Nanobody design against a bacterial glutathione S-transferase family protein

The target was a glutathione S-transferase family protein from Gammaproteobacteria. The site consisted mostly of loops, along with the N-terminus and parts of nearby helices and strands. All structures and changes in binding described here were computed, and none was measured.

Target sequence: MSPLKIFGMSKSRTFRVLWMVEELGIEYEHIPVEIGDQGTGSAEFLSINPNGRIPAIQDGELTLFESMAINLYLARKYPGRMMPDNLEDEARVVQWSFCVVNELEPGLLTLLRHRATYPEDQRDPQLADTTERELARPLAVLDQALTGKSYLVGEHFSAADLNVASVMAWAKASKVDFRAFPHVAAWMEQCLGRPASRAARR

Starting nanobody, numbered sequentially along its chain: EVQLVESGGGLVQPGGSLRLSCAASDYSLSGAPVGWYRQAPGKGREFVAAINAKDQTDYADSVKGRFTISRDNSKNTVYLQMNSLRAEDTAVYYCAAFLRTEKPQTYWGQGTQVTVSS

Predicted complex (target, then binder):
Amino acid sequence: MSPLKIFGMSKSRTFRVLWMVEELGIEYEHIPVEIGDQGTGSAEFLSINPNGRIPAIQDGELTLFESMAINLYLARKYPGRMMPDNLEDEARVVQWSFCVVNELEPGLLTLLRHRATYPEDQRDPQLADTTERELARPLAVLDQALTGKSYLVGEHFSAADLNVASVMAWAKASKVDFRAFPHVAAWMEQCLGRPASRAARR
Amino acid sequence: EVQLVESGGGLVQPGGSLRLSCAASDYSLSGAPVGWYRQAPGKGREFVAAINAKDQTDYADSVKGRFTISRDNSKNTVYLQMNSLRAEDTAVYYCAAFLRTEKPQTYWGQGTQVTVSS
Repeated sequence: MSPLKIFGMSKSRTFRVLWMVEELGIEYEHIPVEIGDQGTGSAEFLSINPNGRIPAIQDGELTLFESMAINLYLARKYPGRMMPDNLEDEARVVQWSFCVVNELEPGLLTLLRHRATYPEDQRDPQLADTTERELARPLAVLDQALTGKSYLVGEHFSAADLNVASVMAWAKASKVDFRAFPHVAAWMEQCLGRPASRAARR
Repeated sequence: EVQLVESGGGLVQPGGSLRLSCAASDYSLSGAPVGWYRQAPGKGREFVAAINAKDQTDYADSVKGRFTISRDNSKNTVYLQMNSLRAEDTAVYYCAAFLRTEKPQTYWGQGTQVTVSS
């Protein structure tokens, strides 16, 4: 039986899954797949994820894509506490996983592109500034949820924190102003500073 | 189906100690992710401690400093050393291990009773 296979590159959404397996301390094989026609666009990779996106996994006969779905699967598969032991808290882990990709990720990706990764002649600073203003509402929701708490769900680091913080890593690279969101800022530094997060970036 | 076998439970006075053992019948626990859980009457099952394939350990806050999970590969056994036991530690304790059998998955034991009472 081969180990869990993770397809992608660490400088992508694949980081989210690499971080999870490092937190779980399990055996895995990272198979590099680059974005583009020879990687994510290849017939081989499209047979794994027809959307042509990374990350994806192979776990025995299971092929799975969507970084949040992958991490929720892994958190439940192994002994530990990355997934809570009760239904209500499990639902909150799922809630935050959907919330981050629906309410934060699109704006954060726009900011990342227009402040860091696009060539300067393709950047739109007015769009970036408008996008950051629009992110204030979901950031305030996150900041309020973290008020008086060290973790999003329960009393320990879980898949909710990992899934949300792994997306929020783009906010740091995008130079988002966190002065109005002090609980997010502190929580994000705690999460991204974990040894497993550093191991996943290599 | 593969079963894990817990042992070492029993009745103990507050402040006492017990050591629980977890073994698998025909499979190695060497390098296996293993967790201890407990369930008190009328409550849901809760996490106690875990040791992963890299021998890194994790503990619930309620037991940190009092309980120690460890692995002894020469005896193919994972232990939970429980010190300074309290009444709230009374529960059925379960071992769970991820095993790479013909059907790789997490397997559970049937539990061992720990009762802390004067």

In the starting model, the binder's CDR2 lay against target Gly25 and formed salt bridges from Lys54 to target Glu22 and from Asp58 to target Arg81. CDR1 and CDR3 covered target Lys77 to Pro79, while framework residues Tyr37 and Phe47 met the stretch just beyond. This design was the first lead, and each step changed binder residues in the current lead.

Step 1. Ala97 to Ile, at the base of CDR3, made predicted affinity fall steeply. The alanine had only grazed target Pro79, and the variant had no reliable docked structure. A bulky, branched side chain may not have fitted there.

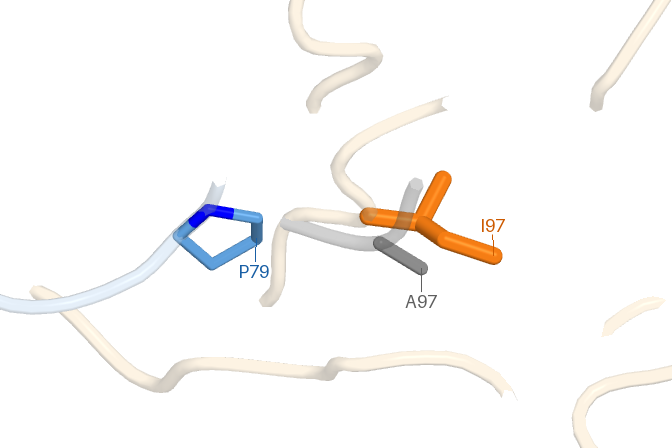
Ala97 to Ile overlaid on the earlier pose near target Pro79, with the old side chain gray, the new one orange and the target's residues blue. Throughout, dashed lines are the polar contacts of just the one model drawn; some don't hold up in repeat predictions, and the text doesn't count them.

Step 2. With Pro33 to Leu in CDR1, the binder was predicted to bind far more weakly. Proline had rested against target Pro79, whereas the leucine variant could not be placed with confidence. A longer, purely nonpolar side chain was apparently a poor match for this spot.

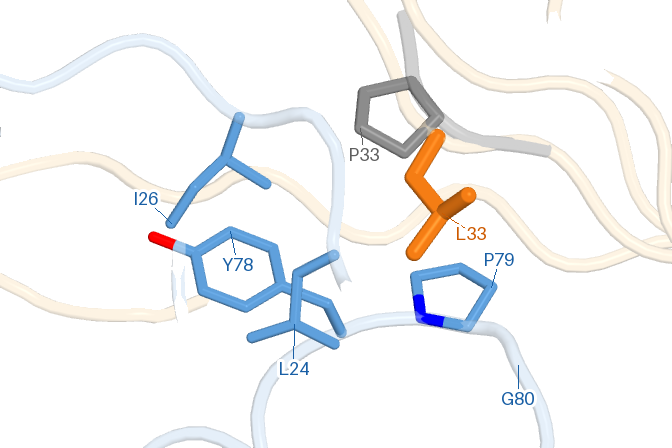
Pro33 to Leu overlaid on the earlier pose, with target Leu24, Ile26, Tyr78, Pro79 and Gly80.

Step 3. Pro104 to Leu in CDR3 sent computed binding sharply down. The proline had leaned on target Met1, and no dependable pose remained after the swap. Leucine could in principle pack against methionine too, so the loss may have reflected proline's role in shaping the loop.

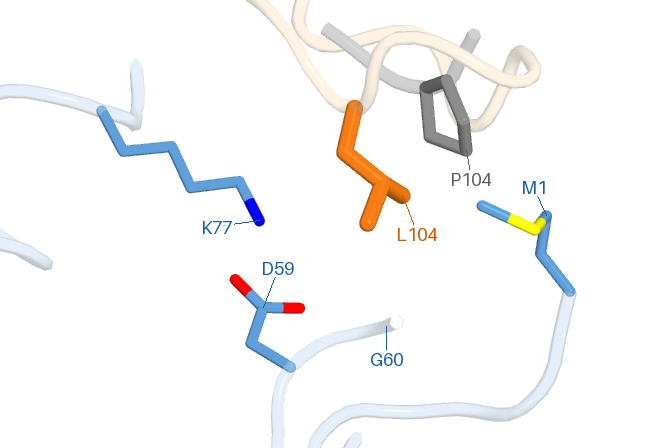
Pro104 to Leu, with target Met1, Asp59, Gly60 and Lys77.

Step 4. Thr106 to Tyr, also in CDR3, scored far below the current lead. Threonine had hydrogen-bonded to the backbone of target Lys77 and packed against Pro79, while the variant's placement was uncertain. Tyrosine carries its hydroxyl much farther from the main chain, probably too far to make the same bond.

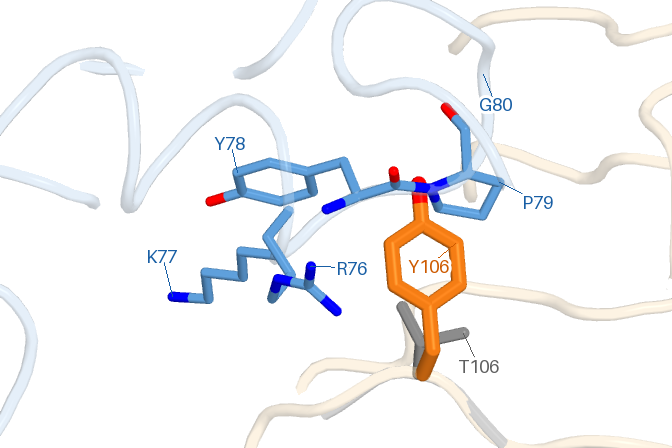
Thr106 to Tyr overlaid on the earlier pose, with target Arg76 through Gly80.

Step 5. Three swaps came together, Ala53 to Met in CDR2 and Phe98 to Pro and Arg100 to Lys in CDR3, and predicted affinity rose. Met53 kept the main-chain hydrogen bond to target Gly25 and added packing against Ile26 and Glu27. Pro98 retained phenylalanine's contacts with target Lys77 and Tyr78 and also met Pro79. Where Arg100 had only brushed the target's N-terminus and Glu27, Lys100 lay against Met1 and formed a salt bridge with Glu27.

Elsewhere, binder Pro33 gained contact with target Tyr78, binder Ala50 with Pro79, and binder Asp61 formed a salt bridge with Arg81, while binder Pro104 left Met1. No single swap could be credited, and all three were carried into the new lead.

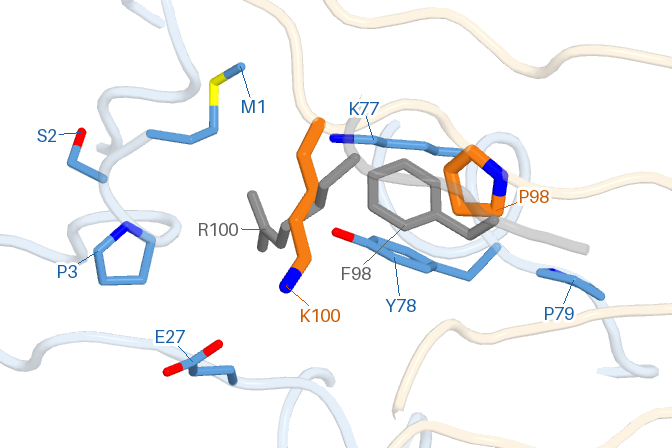
Phe98 to Pro and Arg100 to Lys, with target Met1 to Pro3, Glu27 and Lys77 to Pro79.

Step 6. The swap of Gly35 to Asn in CDR1 left the modelled interaction much weaker. Glycine had been just within reach of target Pro79, and no convincing complex emerged with asparagine. The position may have had little room for a side chain.

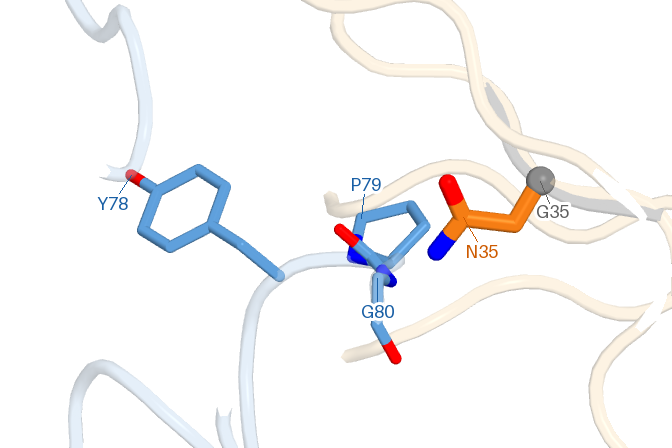
Gly35 to Asn overlaid on the earlier pose, with target Tyr78, Pro79 and Gly80.

Step 7. After Asn52 to Ile in CDR2, predicted affinity fell a long way. Asparagine had sat against target Gly25, but the variant found no settled position. A glycine offers mostly backbone to its neighbours, which plausibly suited a polar amide better than a branched hydrocarbon.

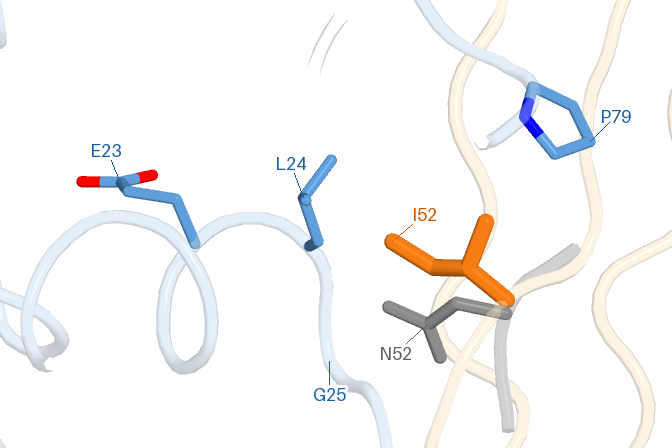
Asn52 to Ile overlaid on the earlier pose, with target Glu23, Leu24, Gly25 and Pro79.

Step 8. Gly35 to Arg in CDR1, combined with Met53 to Leu and Asp58 to Asn in CDR2, scored far below the current lead. There was no trustworthy pose to inspect. The swaps put a long side chain near target Pro79, altered the residue lying over Gly25 to Glu27, and removed a charge that had paired with Arg81. Their effects could not be separated, although step 6 suggested that the change at position 35 might have been enough.

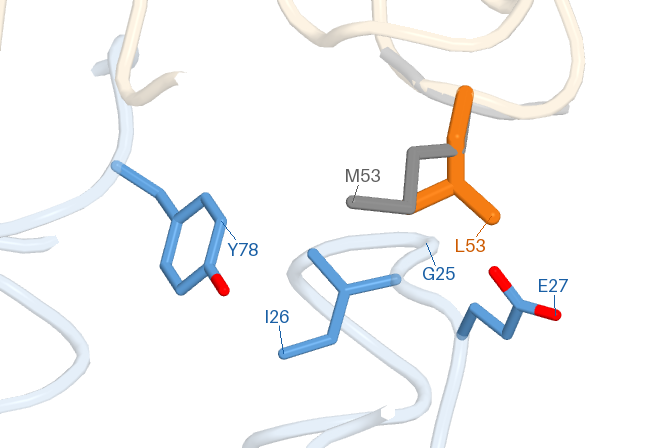
Met53 to Leu overlaid on the earlier pose, with target Gly25, Ile26, Glu27 and Tyr78.

Step 9. Computed binding went down with Ala50 to Leu in CDR2. Leucine extended alanine's contact with target Pro79 to Gly80, and binder Pro33 and Met53 picked up packing against Ile26 and Gly25, respectively. However, binder Asp61 lost its salt bridge with target Arg81 and its hydrogen bond to His156, and binder Lys54 came away from Gly25. The extra bulk seemed to shift the binder, trading polar bonds for less useful packing.

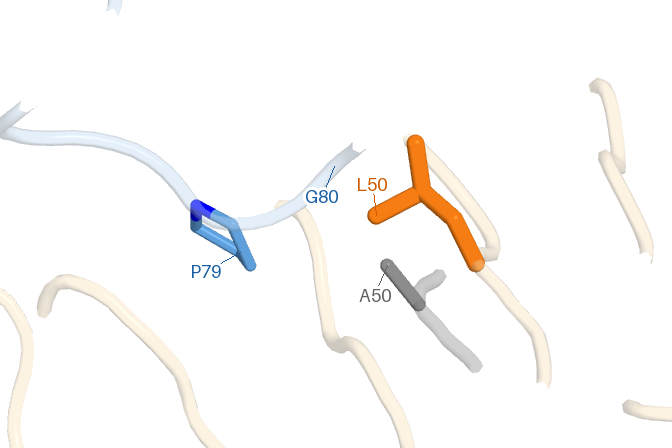
Ala50 to Leu, with target Pro79 and Gly80.

Step 10. Gly35 to Leu was predicted to bind much more weakly. The glycine's faint contact with target Pro79 gave way to a complex that could not be modelled reliably. Polar and nonpolar replacements had now fared alike, pointing to limited space or a backbone that needed glycine.

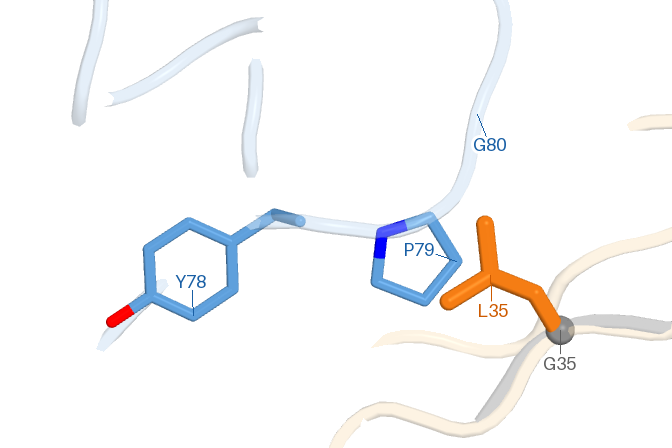
Gly35 to Leu overlaid on the earlier pose, with target Tyr78, Pro79 and Gly80.

Step 11. Gln56 to Phe and Tyr59 to Phe in CDR2, together with Thr101 to Glu in CDR3, made the modelled interaction far weaker. Gln56 and Thr101 had only skimmed target Gly25 and Met1, respectively. Tyr59 had bonded to target Arg81 through its own backbone, which phenylalanine could also have done. The variant's pose was uncertain, and the old contacts did not explain the loss.

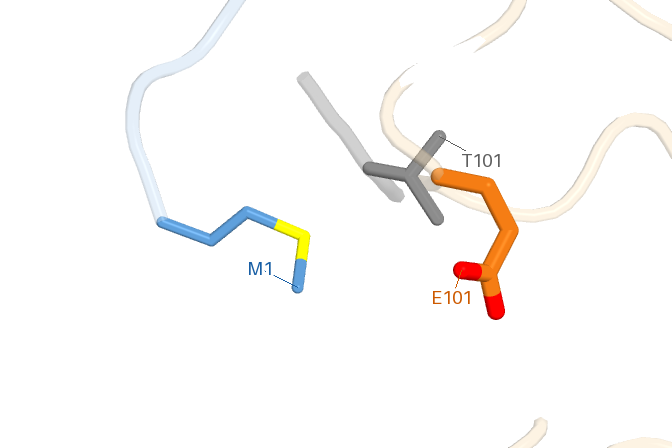
Thr101 to Glu, with target Met1.

Step 12. With Met53 to Ser in CDR2, computed binding went up. Serine preserved the main-chain hydrogen bond to target Gly25 and the packing against Ile26, but gave up the contact with Glu27. The contacts alone did not account for the gain, though a small polar residue may have sat more easily by this loop. Methionine's reach was evidently dispensable, and the serine variant became the current lead.

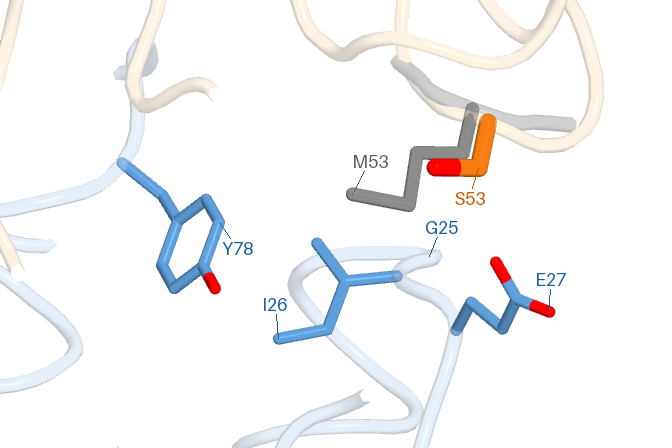
Met53 to Ser, with target Gly25, Ile26, Glu27 and Tyr78.

Step 13. Lys54 to Ile in CDR2 brought a large fall in predicted affinity. Lysine had formed a salt bridge with target Glu22 and lain against Gly25, whereas the variant did not dock convincingly. Isoleucine cannot pair with a carboxylate, making the lost charge a likely cause.

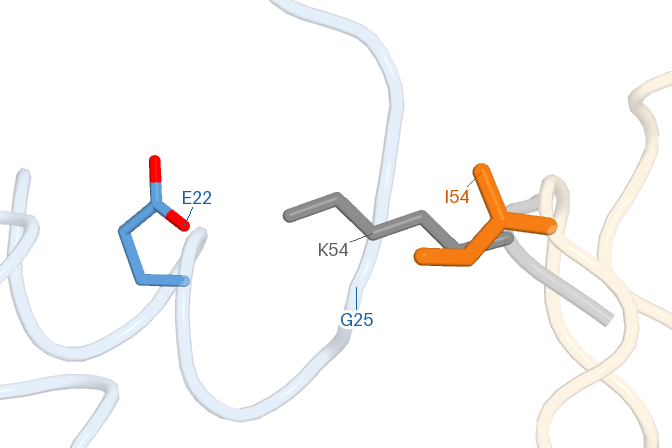
Lys54 to Ile overlaid on the earlier pose, with target Glu22 and Gly25.

Step 14. Thr106 to Tyr was tried on the current lead, and computed binding went a long way down. Threonine had still been hydrogen-bonded to the backbone of target Lys77, and tyrosine again gave no credible pose. The same result in two backgrounds supported a need for a short hydrogen-bond donor.

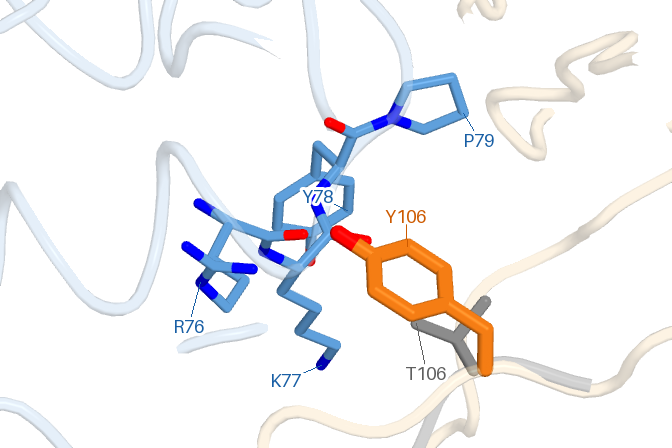
Thr106 to Tyr overlaid on the earlier pose, with target Arg76 through Pro79.

Step 15. A variant with Asn52 to Phe and Asp58 to Glu in CDR2, plus Glu102 to Arg in CDR3, was predicted to bind far more weakly. Asn52 had by then been hydrogen-bonding to the backbone of target Leu24, which a phenyl ring cannot do, and Asp58 had paired with Arg81. Glu102 had packed against target Glu61 and bonded to it through the main chain despite their like charges. Arginine might have eased that repulsion, but with three swaps and no reliable pose, its own effect remained unknown.

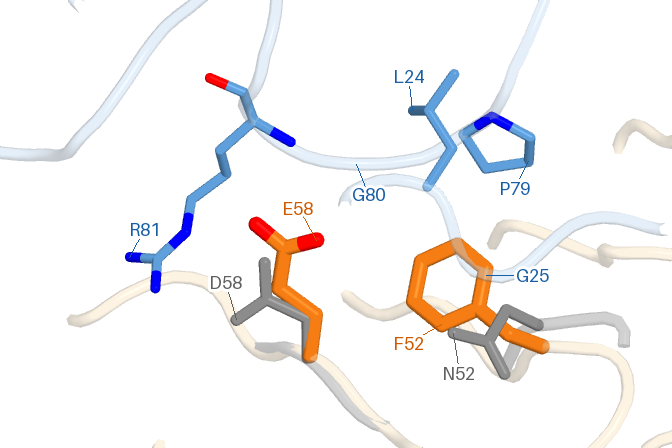
Asn52 to Phe and Asp58 to Glu overlaid on the earlier pose, with target Leu24, Gly25 and Pro79 to Arg81.

Step 16. Pro33 to Asn in CDR1 made the modelled interaction stronger. Asparagine kept proline's packing against target Tyr78 and added hydrogen bonds to the backbone of Leu24 and Gly25. Binder Ser53 gained a further bond to the Gly25 backbone, Lys100 met target Pro3, and the backbone of binder Pro104 bonded to target Tyr73. Meanwhile, binder Asn52 lost its bond to Leu24, and Lys54 its contact with Gly25. The amide probably satisfied backbone groups that neither proline nor the leucine of step 2 could, and the swap was kept.

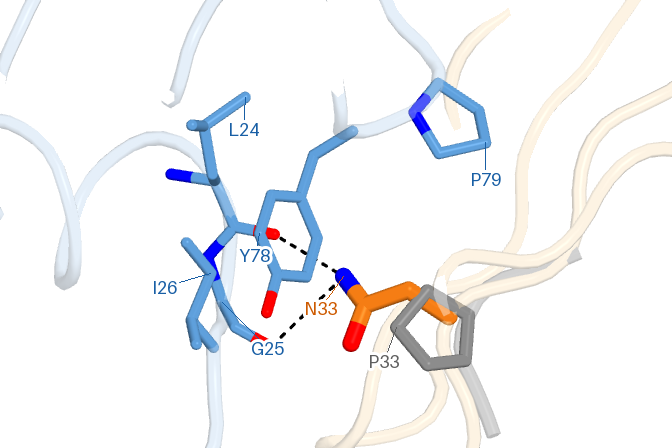
Pro33 to Asn, with target Leu24, Gly25, Ile26, Tyr78 and Pro79.

The design from step 16 was the best overall. It differed from the start by Pro33 to Asn, Ala53 to Ser, Phe98 to Pro and Arg100 to Lys. It was predicted to bind far more tightly than the starting nanobody, and its interface was modelled with confidence.

Final sequence: EVQLVESGGGLVQPGGSLRLSCAASDYSLSGANVGWYRQAPGKGREFVAAINSKDQTDYADSVKGRFTISRDNSKNTVYLQMNSLRAEDTAVYYCAAPLKTEKPQTYWGQGTQVTVSS

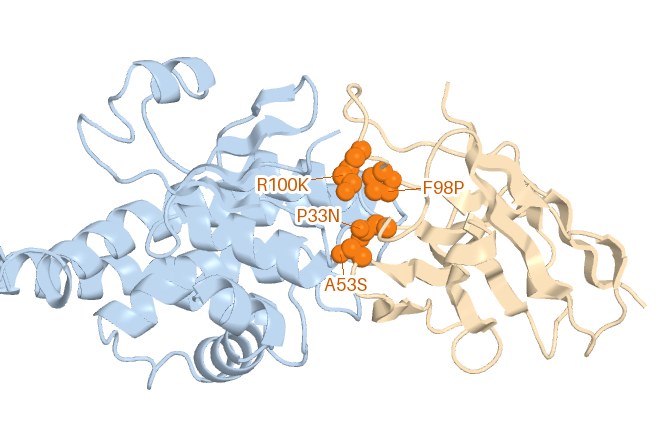
The whole final complex, with the target pale blue, the binder pale orange and the side chains that differ from the start as orange spheres.

Against this target, the predictions favored short polar side chains facing exposed backbone: Asn33, Asn52 and Ser53 around target Leu24 and Gly25, and Thr106 at target Lys77. They also favored a design with complementary charges, in which binder Lys54 paired with target Glu22, Lys100 with Glu27, and Asp58 and Asp61 with Arg81. Among these, only Lys54 was swapped on its own.

Around target Lys77 to Pro79, the preferred binder residues were compact: Gly35, Ala50, Ala97 and Pro98, the last introduced only in combination. Pro104 was also worth keeping in CDR3. The predictions argued against adding bulk near target Pro79, and against replacing hydrogen-bonding or charged side chains with hydrophobic ones.